# Fitting a nanobody to an agglutinin C-terminal domain

The site on this target, an agglutinin C-terminal domain-containing protein, posed a mixed chemical problem. Nonpolar side chains from a helix and nearby strands lay among histidines, glutamines and lysines. A binder had to cover the greasy surface while leaving the polar and charged groups with water or suitable partners.

Target sequence: MNHLNFFINNFIKKDKKQRYHFLINGKWPKFANNIKHLDKHLNHHCVRIDNNAFEKFTQIIKHYTIKSGYYYDAYTNGMEISTHCLNNIHNDSLLICPDNNIAFYFHHDNWIWFCQIKP

Starting nanobody (VHH): EVQLVESGGGLVQPGGSLRLSCAASGFTKSYVGVGWFRQAPGQEREFVALINLIFGEADYSDSARGRFTISRDNAKNTVYLQMNSLKPEDTGVYFCAASELMSSRRVEDYDYWGQGTQVTVSS

This is the structural model for those sequences.
Amino acid sequence: MNHLNFFINNFIKKDKKQRYHFLINGKWPKFANNIKHLDKHLNHHCVRIDNNAFEKFTQIIKHYTIKSGYYYDAYTNGMEISTHCLNNIHNDSLLICPDNNIAFYFHHDNWIWFCQIKP
Amino acid sequence: EVQLVESGGGLVQPGGSLRLSCAASGFTKSYVGVGWFRQAPGQEREFVALINLIFGEADYSDSARGRFTISRDNAKNTVYLQMNSLKPEDTGVYFCAASELMSSRRVEDYDYWGQGTQVTVSS
């Protein structure tokens, strides 16, 4: 049900999981204010993509045939978006694709973190 | 079925070079990571280098960075590991492996493994 639980369980460092579970079970602005710090708390399943990061992101979308995901930023709490609407992704945001075992973190330095576990 | 065959191992003096090859067959679209791992006697397999097959981007262990180069030839379905400035500590059996994950340094994330090729660096 809560796709942020999927993200935290699979992609957040073990020693930080309890903190993030607390944040998502509280008021939404507490978690939203922490999205910008996520790069420091991602585990080994996550790799940074830079140098034409958005183009590489779209190639990953095509490769895995990702149709939609759940979008989180400072103003959006889990809206499902189609991969046709990728032009409106803002920095310091998450796109969580649980059916594909994939998530993306869009960092304010224009890095994209690609997070993936095995099916 | 994915099959991986390593070649190019051998005996070399310190400071020398070797080029390892990993010939792949039976690849499916789902296998997008190729890695090299090595194992010295009595040790666990350790990560050396990987290349993702989506972008061709490489990653290296700290001991390999600056000395080793991983590359691919898509036309031949072959991944190479160029090893320069070899040291006795590089001695071991080198394994090529394939993963469904684009970039993983962990042995347990690789599903198909070659039989290995021996690299010996001795004075």
């Amino acid at each position: 049900m809560n796709h942020l639980n999927f993200f935290i369980n699979n992609f957040i460092k073990k020693d930080k999981k309890q903190r993030y579970h607390f944040l998502i079970n509280g008021k939404w602005p507490k978690f939203a204010n922490n999205i910008k710090h996520l790069d420091k708390h991602l585990n080994h399943h996550c790799v940074r993509i830079d140098n034409n990061a958005f183009e590489k992101f779209t190639q990953i979308i095509k490769h895995y045939t990702i149709k939609s995901g759940y979008y989180y930023d400072a103003y959006t709490n889990g809206m499902e978006i189609s991969t046709h609407c990728l032009n409106n992704i803002h920095n310091d945001s998450l796109l969580i694709c649980p059916d594909n075992n994939i998530a993306f973190y869009f960092h304010h330095d224009n890095w994209i973190w690609f997070c993936q576990i095995k099916p | 079925e994915v099959q991986l065959v390593e070649s190019g191992g051998g005996l070399v003096q310190p400071g020398g070079s070797l080029r390892l090859s990993c010939a792949a067959s039976g690849f499916t679209k789902s296998y997008v990571g190729v890695g090299w791992f090595r194992q010295a006697p009595g040790q666990e397999r350790e990560f050396v280098a990987l290349i993702n097959l989506i972008f061709g981007e490489a990653d290296y262990s700290d001991s390999a960075r600056g000395r080793f180069t991983i590359s691919r030839d898509n036309a031949k379905n072959t991944v190479y590991l160029q090893m320069n400035s070899l040291k006795p500590e590089d001695t071991g059996v080198y394994f090529c492996a394939a993963s469904e994950l684009m970039s993983s340094r962990r042995v347990e994330d690789y599903d198909y493994w070659g039989q290995g090729t021996q690299v010996t660096v001795s004075s």

All structures and binding outcomes here were estimated by computation, and none was measured. Each trial added mutations to the baseline, the best binder design up to that point. Residues are numbered sequentially along each chain, without an antibody numbering scheme.

## The target's helix and strands

Trial 1 combined V32L, S103R and D109T, and predicted binding was greatly reduced. In the starting binder, V32 in CDR1 rested against target H63. In CDR3, S103 lay against target V47, and D109 hydrogen-bonded through its backbone to target K118. The variant could not be placed reliably, so its contacts were unknown. Crowding by leucine or a charged arginine beside nonpolar valine may have contributed.

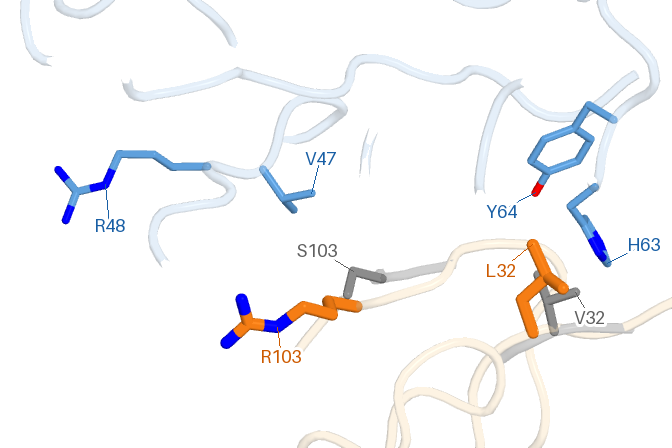
Binder mutations V32L and S103R near target V47, R48, H63 and Y64, with old side chains in gray, new ones in orange and target residues in blue. Each close-up shows one of several predicted models, with close polar atoms joined by dashes; the description keeps to bonds found in a majority of the models.

With F55L, M102V and R106Q in trial 2, the modelled interaction got much weaker. Binder F55 in CDR2 had covered K56, Q59 and I60 on the target helix, while binder R106 had hydrogen-bonded to target H44. Binder M102 had reached target I60 and F114, with its backbone bonded to target Q116. No dependable pose emerged. A short, branched valine might have lacked methionine's reach, but the three effects could not be separated.

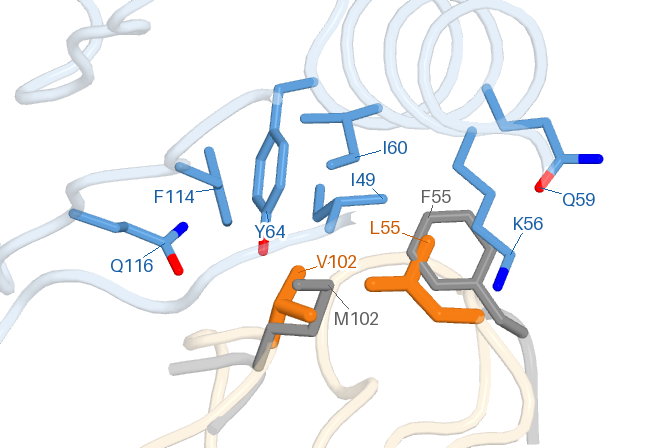
Binder mutations M102V and F55L beside target K56, Q59, I60, F114 and Q116.

Trial 3 paired F55R with S103F and gave a far poorer predicted binder. Arginine put a positive charge where the binder's ring had met target K56 and I60, which could have brought repulsion and cost nonpolar contact. With no trustworthy model of the complex, the effect of phenylalanine near target V47 remained open.

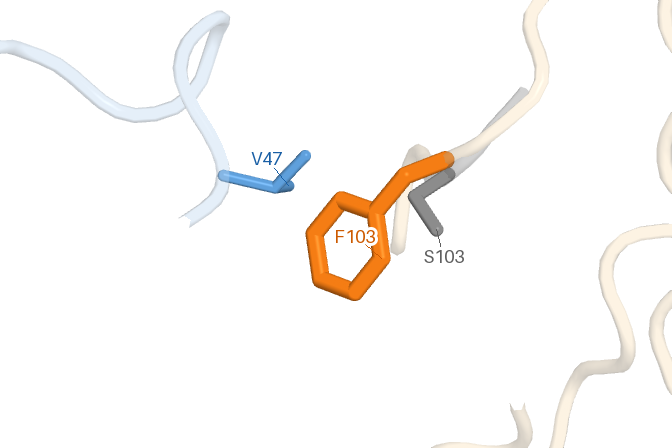
Binder mutation S103F beside target V47, with the variant laid onto the baseline pose.

## CDR1 and target H63

Trial 4 introduced Y31Q and V32T, and predicted binding was improved. Binder position 31 had no steady target contact before or after, and threonine, similar in shape to valine, kept the contact with target H63. The new interaction appeared nearby, where binder K29 gained a hydrogen bond to the backbone of target H63. The more polar pair may have helped CDR1 settle against the helix, though neither mutation was tested alone. Both entered the baseline.

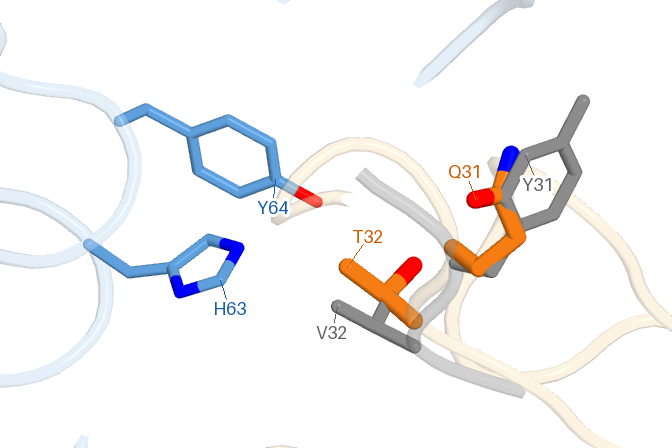
Binder mutations V32T and Y31Q with target H63 and Y64.

## The CDR3 and CDR2 contact surfaces

In trial 5, L101N, M102N and S103F were predicted to diminish binding sharply. Binder L101 had lain along target Q116, I117 and K118, and binder M102 now sat against target I60, Y64 and F114. Binder S103 only grazed target V47. The variant's placement was uncertain, but asparagines would plausibly have covered the nonpolar surface poorly, since burying an amide without hydrogen-bond partners is costly.

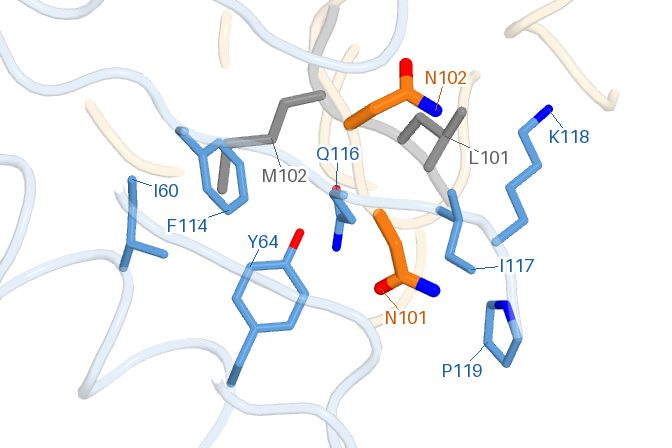
Binder mutations L101N and M102N among target I60, Y64, F114, Q116, I117 and K118.

Trial 6 tested I54L, L101N and D111S, which made a much poorer predicted binder with no reliable pose. In the baseline, binder I54 touched target H63 and Y64, and binder D111 formed a salt bridge with target K118. Serine could not supply that charge, and binder L101 had contacted the same lysine, so it may have lost both ionic and nonpolar support.

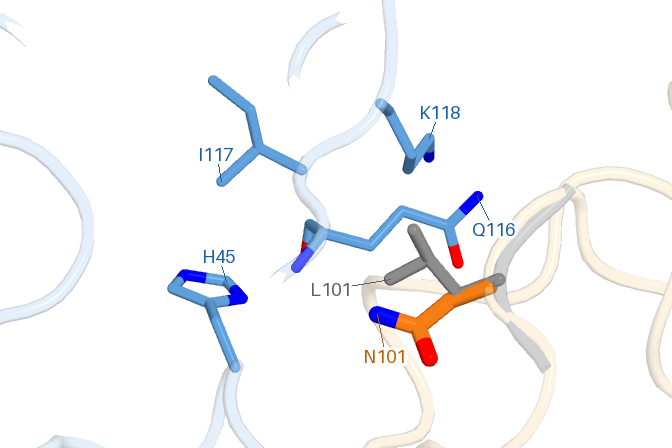
Binder mutation L101N, overlaid on the baseline pose, near target H45, Q116, I117 and K118.

After I54N, F55Y and R106K in trial 7, the modelled interaction became far weaker. The CDR2 mutations added an amide and a hydroxyl where the binder had presented only hydrocarbon to the target helix. Lysine kept the charge near target H44 but changed the hydrogen-bonding group. The added polarity was a possible cause, although no new contacts could be established.

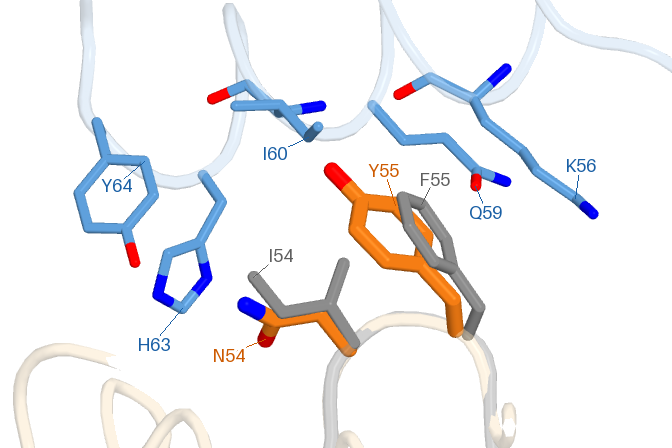
Binder mutations F55Y and I54N, placed on the baseline pose, beside target K56, Q59, I60, H63 and Y64.

Trial 8 made L101S and M102E, and predicted binding fell steeply. Although the variant had no clear placement, this trial narrowed the loss to these neighbouring CDR3 positions. Serine was probably too small to replace leucine along target Q116 to K118, and glutamate would have carried a charge toward target I60, Y64 and F114.

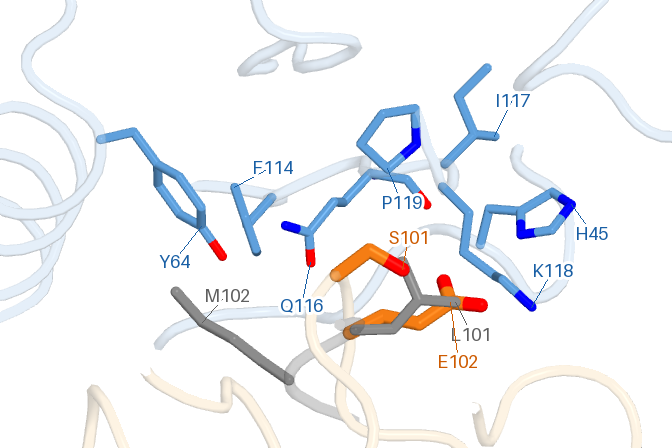
Binder mutations L101S and M102E on the baseline pose, with target Y64, F114, Q116, I117 and K118.

Trial 9 brought together K29N, T32Y and M102W, and the result was a far poorer predicted binder. Binder K29 had hydrogen-bonded to target H63 and T65, and binder T32 had leaned on the same histidine. Asparagine may have been too short to keep lysine's side-chain bonds, while the aromatic replacements may have been too bulky. The model was too uncertain to distinguish these explanations.

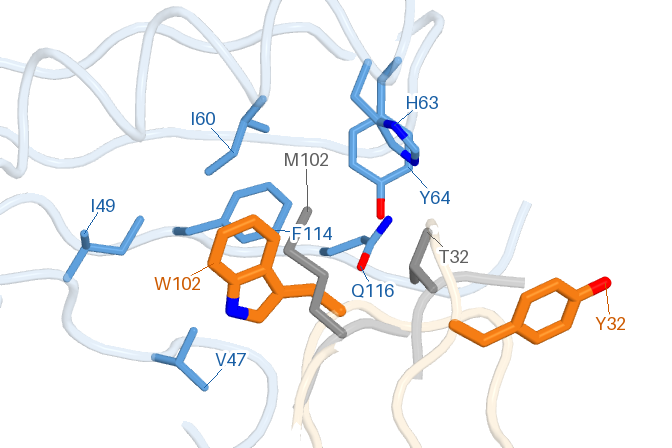
Binder mutations M102W and T32Y near target I60, H63, Y64, F114 and Q116.

## The polar rim and adjoining contacts

E57P, S103D and R106S, tested in trial 10, were predicted to diminish binding greatly. Proline removed the binder carboxylate that had paired with target K56, and serine replaced the long side chain that had reached target H44. Aspartate also put a charge near target V47. Any of these could have contributed, and no credible pose was available to decide.

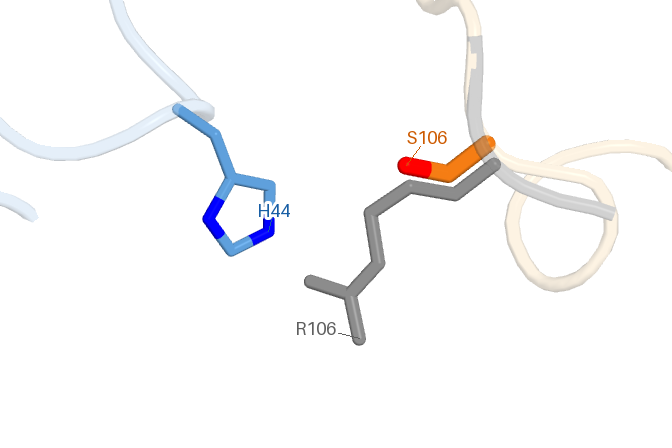
Binder mutation R106S beside target H44.

Trial 11 combined L101N, R106Y and E108W, and the modelled interaction got much weaker, leaving the new contacts unresolved. Binder E108 had only brushed target K118, whereas binder R106 had hydrogen-bonded to target H44. Another loss involving L101N suggested that leucine's contact with the target strand mattered, though that mutation always came with others.

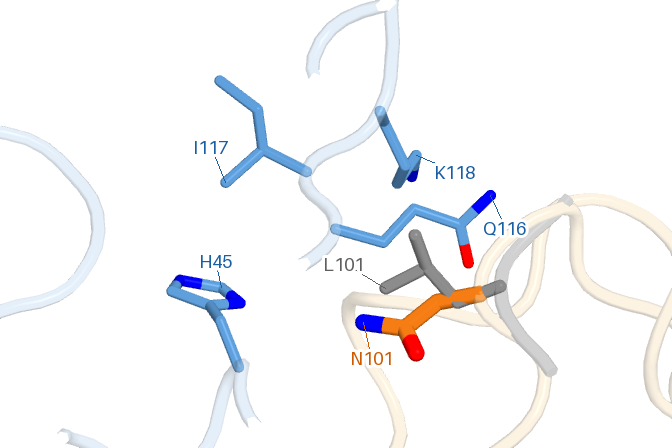
Binder mutation L101N superimposed on the baseline pose, alongside target H45, Q116, I117 and K118.

For T32Y and E108L in trial 12, predicted binding was strongly reduced. Tyrosine may have overfilled the space that threonine occupied beside target H63. Alternatively, losing glutamate may have weakened a longer-range attraction to target K118, despite their marginal contact. Neither idea could be checked without a settled pose.

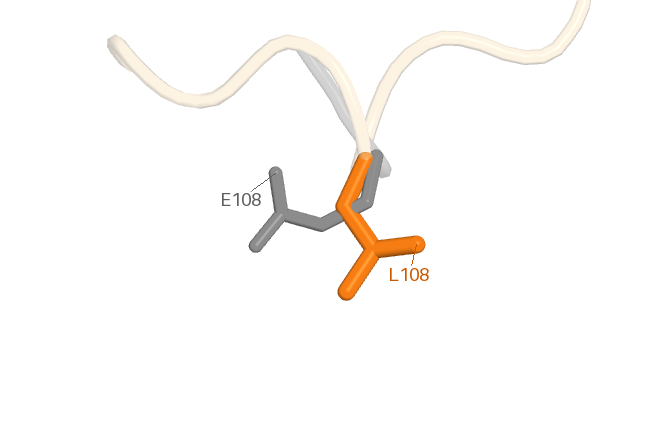
Binder mutation E108L on the baseline pose, with no target residue close enough to be drawn.

Trial 13 carried K29F, F55L and L101E and yielded a much poorer predicted binder, whose position on the target was unclear. Phenylalanine could not reproduce the side-chain hydrogen bonding of binder K29, and glutamate put a charge beside target I117. Leucine at binder position 55 kept the nonpolar character there, so it was chemically the mildest change.

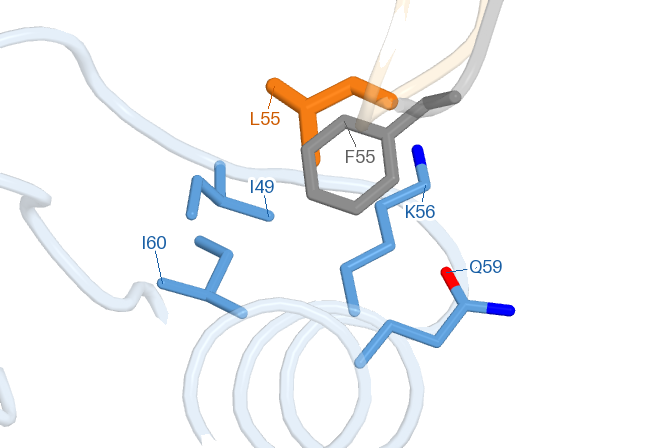
Binder mutation F55L, laid onto the baseline pose, near target I49, K56, Q59 and I60.

When trial 14 introduced I54E, E100A and D111P, predicted binding dropped far below the baseline. Binder E100 had made only glancing contact with target Y64, Q116 and P119. The likelier costs were a new charge against target H63 and Y64 and the loss of the salt bridge to target K118, although the complex could not be modelled with confidence.

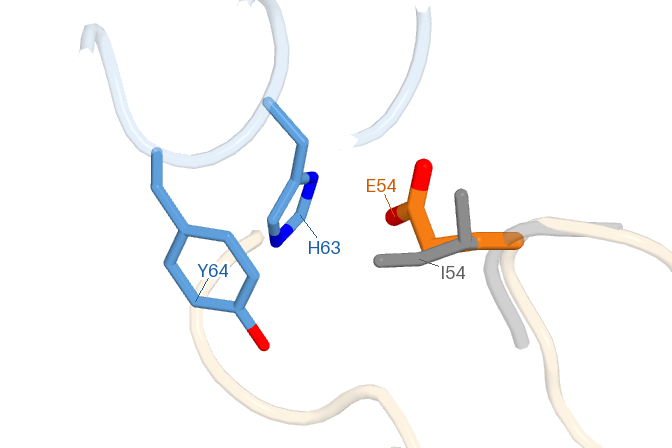
Binder mutation I54E, overlaid on the baseline pose, beside target H63 and Y64.

## Around target K56 and V47

Trial 15 combined S30L, F55L and S103F, and the modelled interaction got stronger. Where serine had scarcely reached target V47, binder F103 lay against both V47 and F114 of the target. Binder L55 kept the contacts with target K56, Q59 and I60, and binder E57 added close contact with that lysine. Binder position 30 still had no steady partner.

Wider nonpolar coverage by binder F103 was a plausible reason for the gain, though it was not isolated. F55L and S103F had each appeared in much poorer variants, which suggested that those losses depended on the accompanying mutations. All three changes joined the baseline.

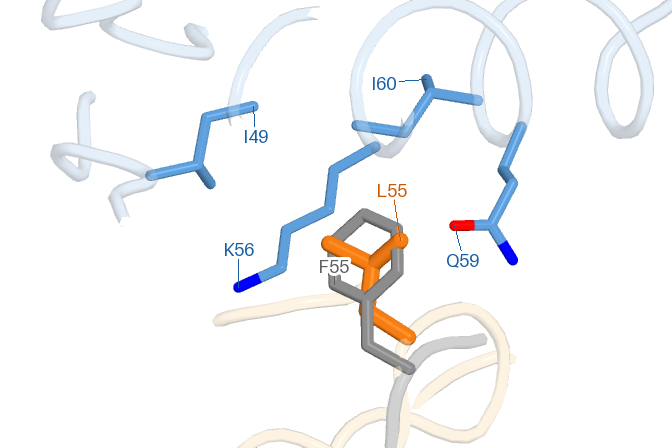
Binder mutation F55L with target I49, K56, Q59 and I60.

In trial 16, I54V, E57D and R106K were predicted to boost binding. Each made a side chain smaller while preserving its chemical class. Binder V54 still touched target H63, and binder D57 kept the salt bridge to target K56 without glutamate's extra packing. Binder K106 rested against target H44 in place of arginine's hydrogen bond.

Those local changes did not obviously explain the gain. However, binder F103 now also reached target H45 and C46, so the smaller side chains may have allowed a closer fit. All three mutations were kept.

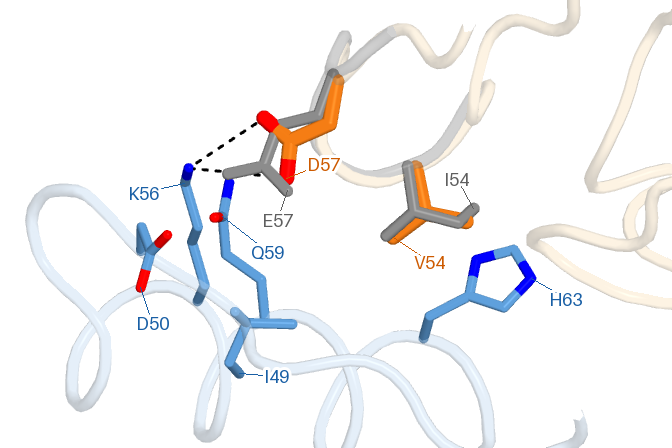
Binder mutations I54V and E57D near target I49, D50, K56, Q59 and H63.

## The whole interface

The design from trial 16 was the best overall, a far better predicted binder than the start, with a confidently modelled interface. It carried S30L, Y31Q, V32T, I54V, F55L, E57D, S103F and R106K.

Final sequence: EVQLVESGGGLVQPGGSLRLSCAASGFTKLQTGVGWFRQAPGQEREFVALINLVLGDADYSDSARGRFTISRDNAKNTVYLQMNSLKPEDTGVYFCAASELMFSRKVEDYDYWGQGTQVTVSS

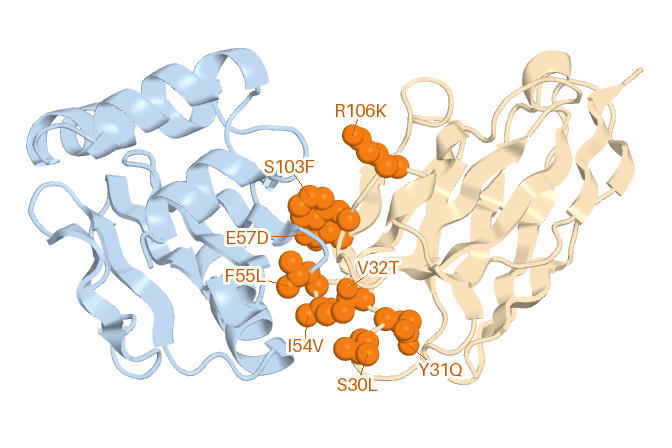
The whole final complex, with the target in pale blue, the binder in pale orange and side chains that differ from the start as orange spheres.

The predictions favored a nonpolar centre in the binder's CDR3: leucine at 101 along target Q116 to K118, flexible methionine at 102 against target I60, Y64 and F114, and phenylalanine at 103 across target H45 to V47 and F114. Against the target helix, they favored modest side chains, with threonine at binder position 32 and aliphatic residues at 54 and 55.

Around that centre, the preferred binder kept acidic residues at 57 and 111 for target K56 and K118, along with a backbone hydrogen bond from its D109 to the latter. Long, basic side chains at binder positions 29 and 106 met target H63 and H44.

The predictions disfavored combinations that put polar or charged groups at binder positions 54, 55, 101 or 102, charged position 103, enlarged position 32, or removed the salt bridges or basic side chains. Because every trial changed several residues, these preferences were better supported as a pattern than as rules for any single mutation.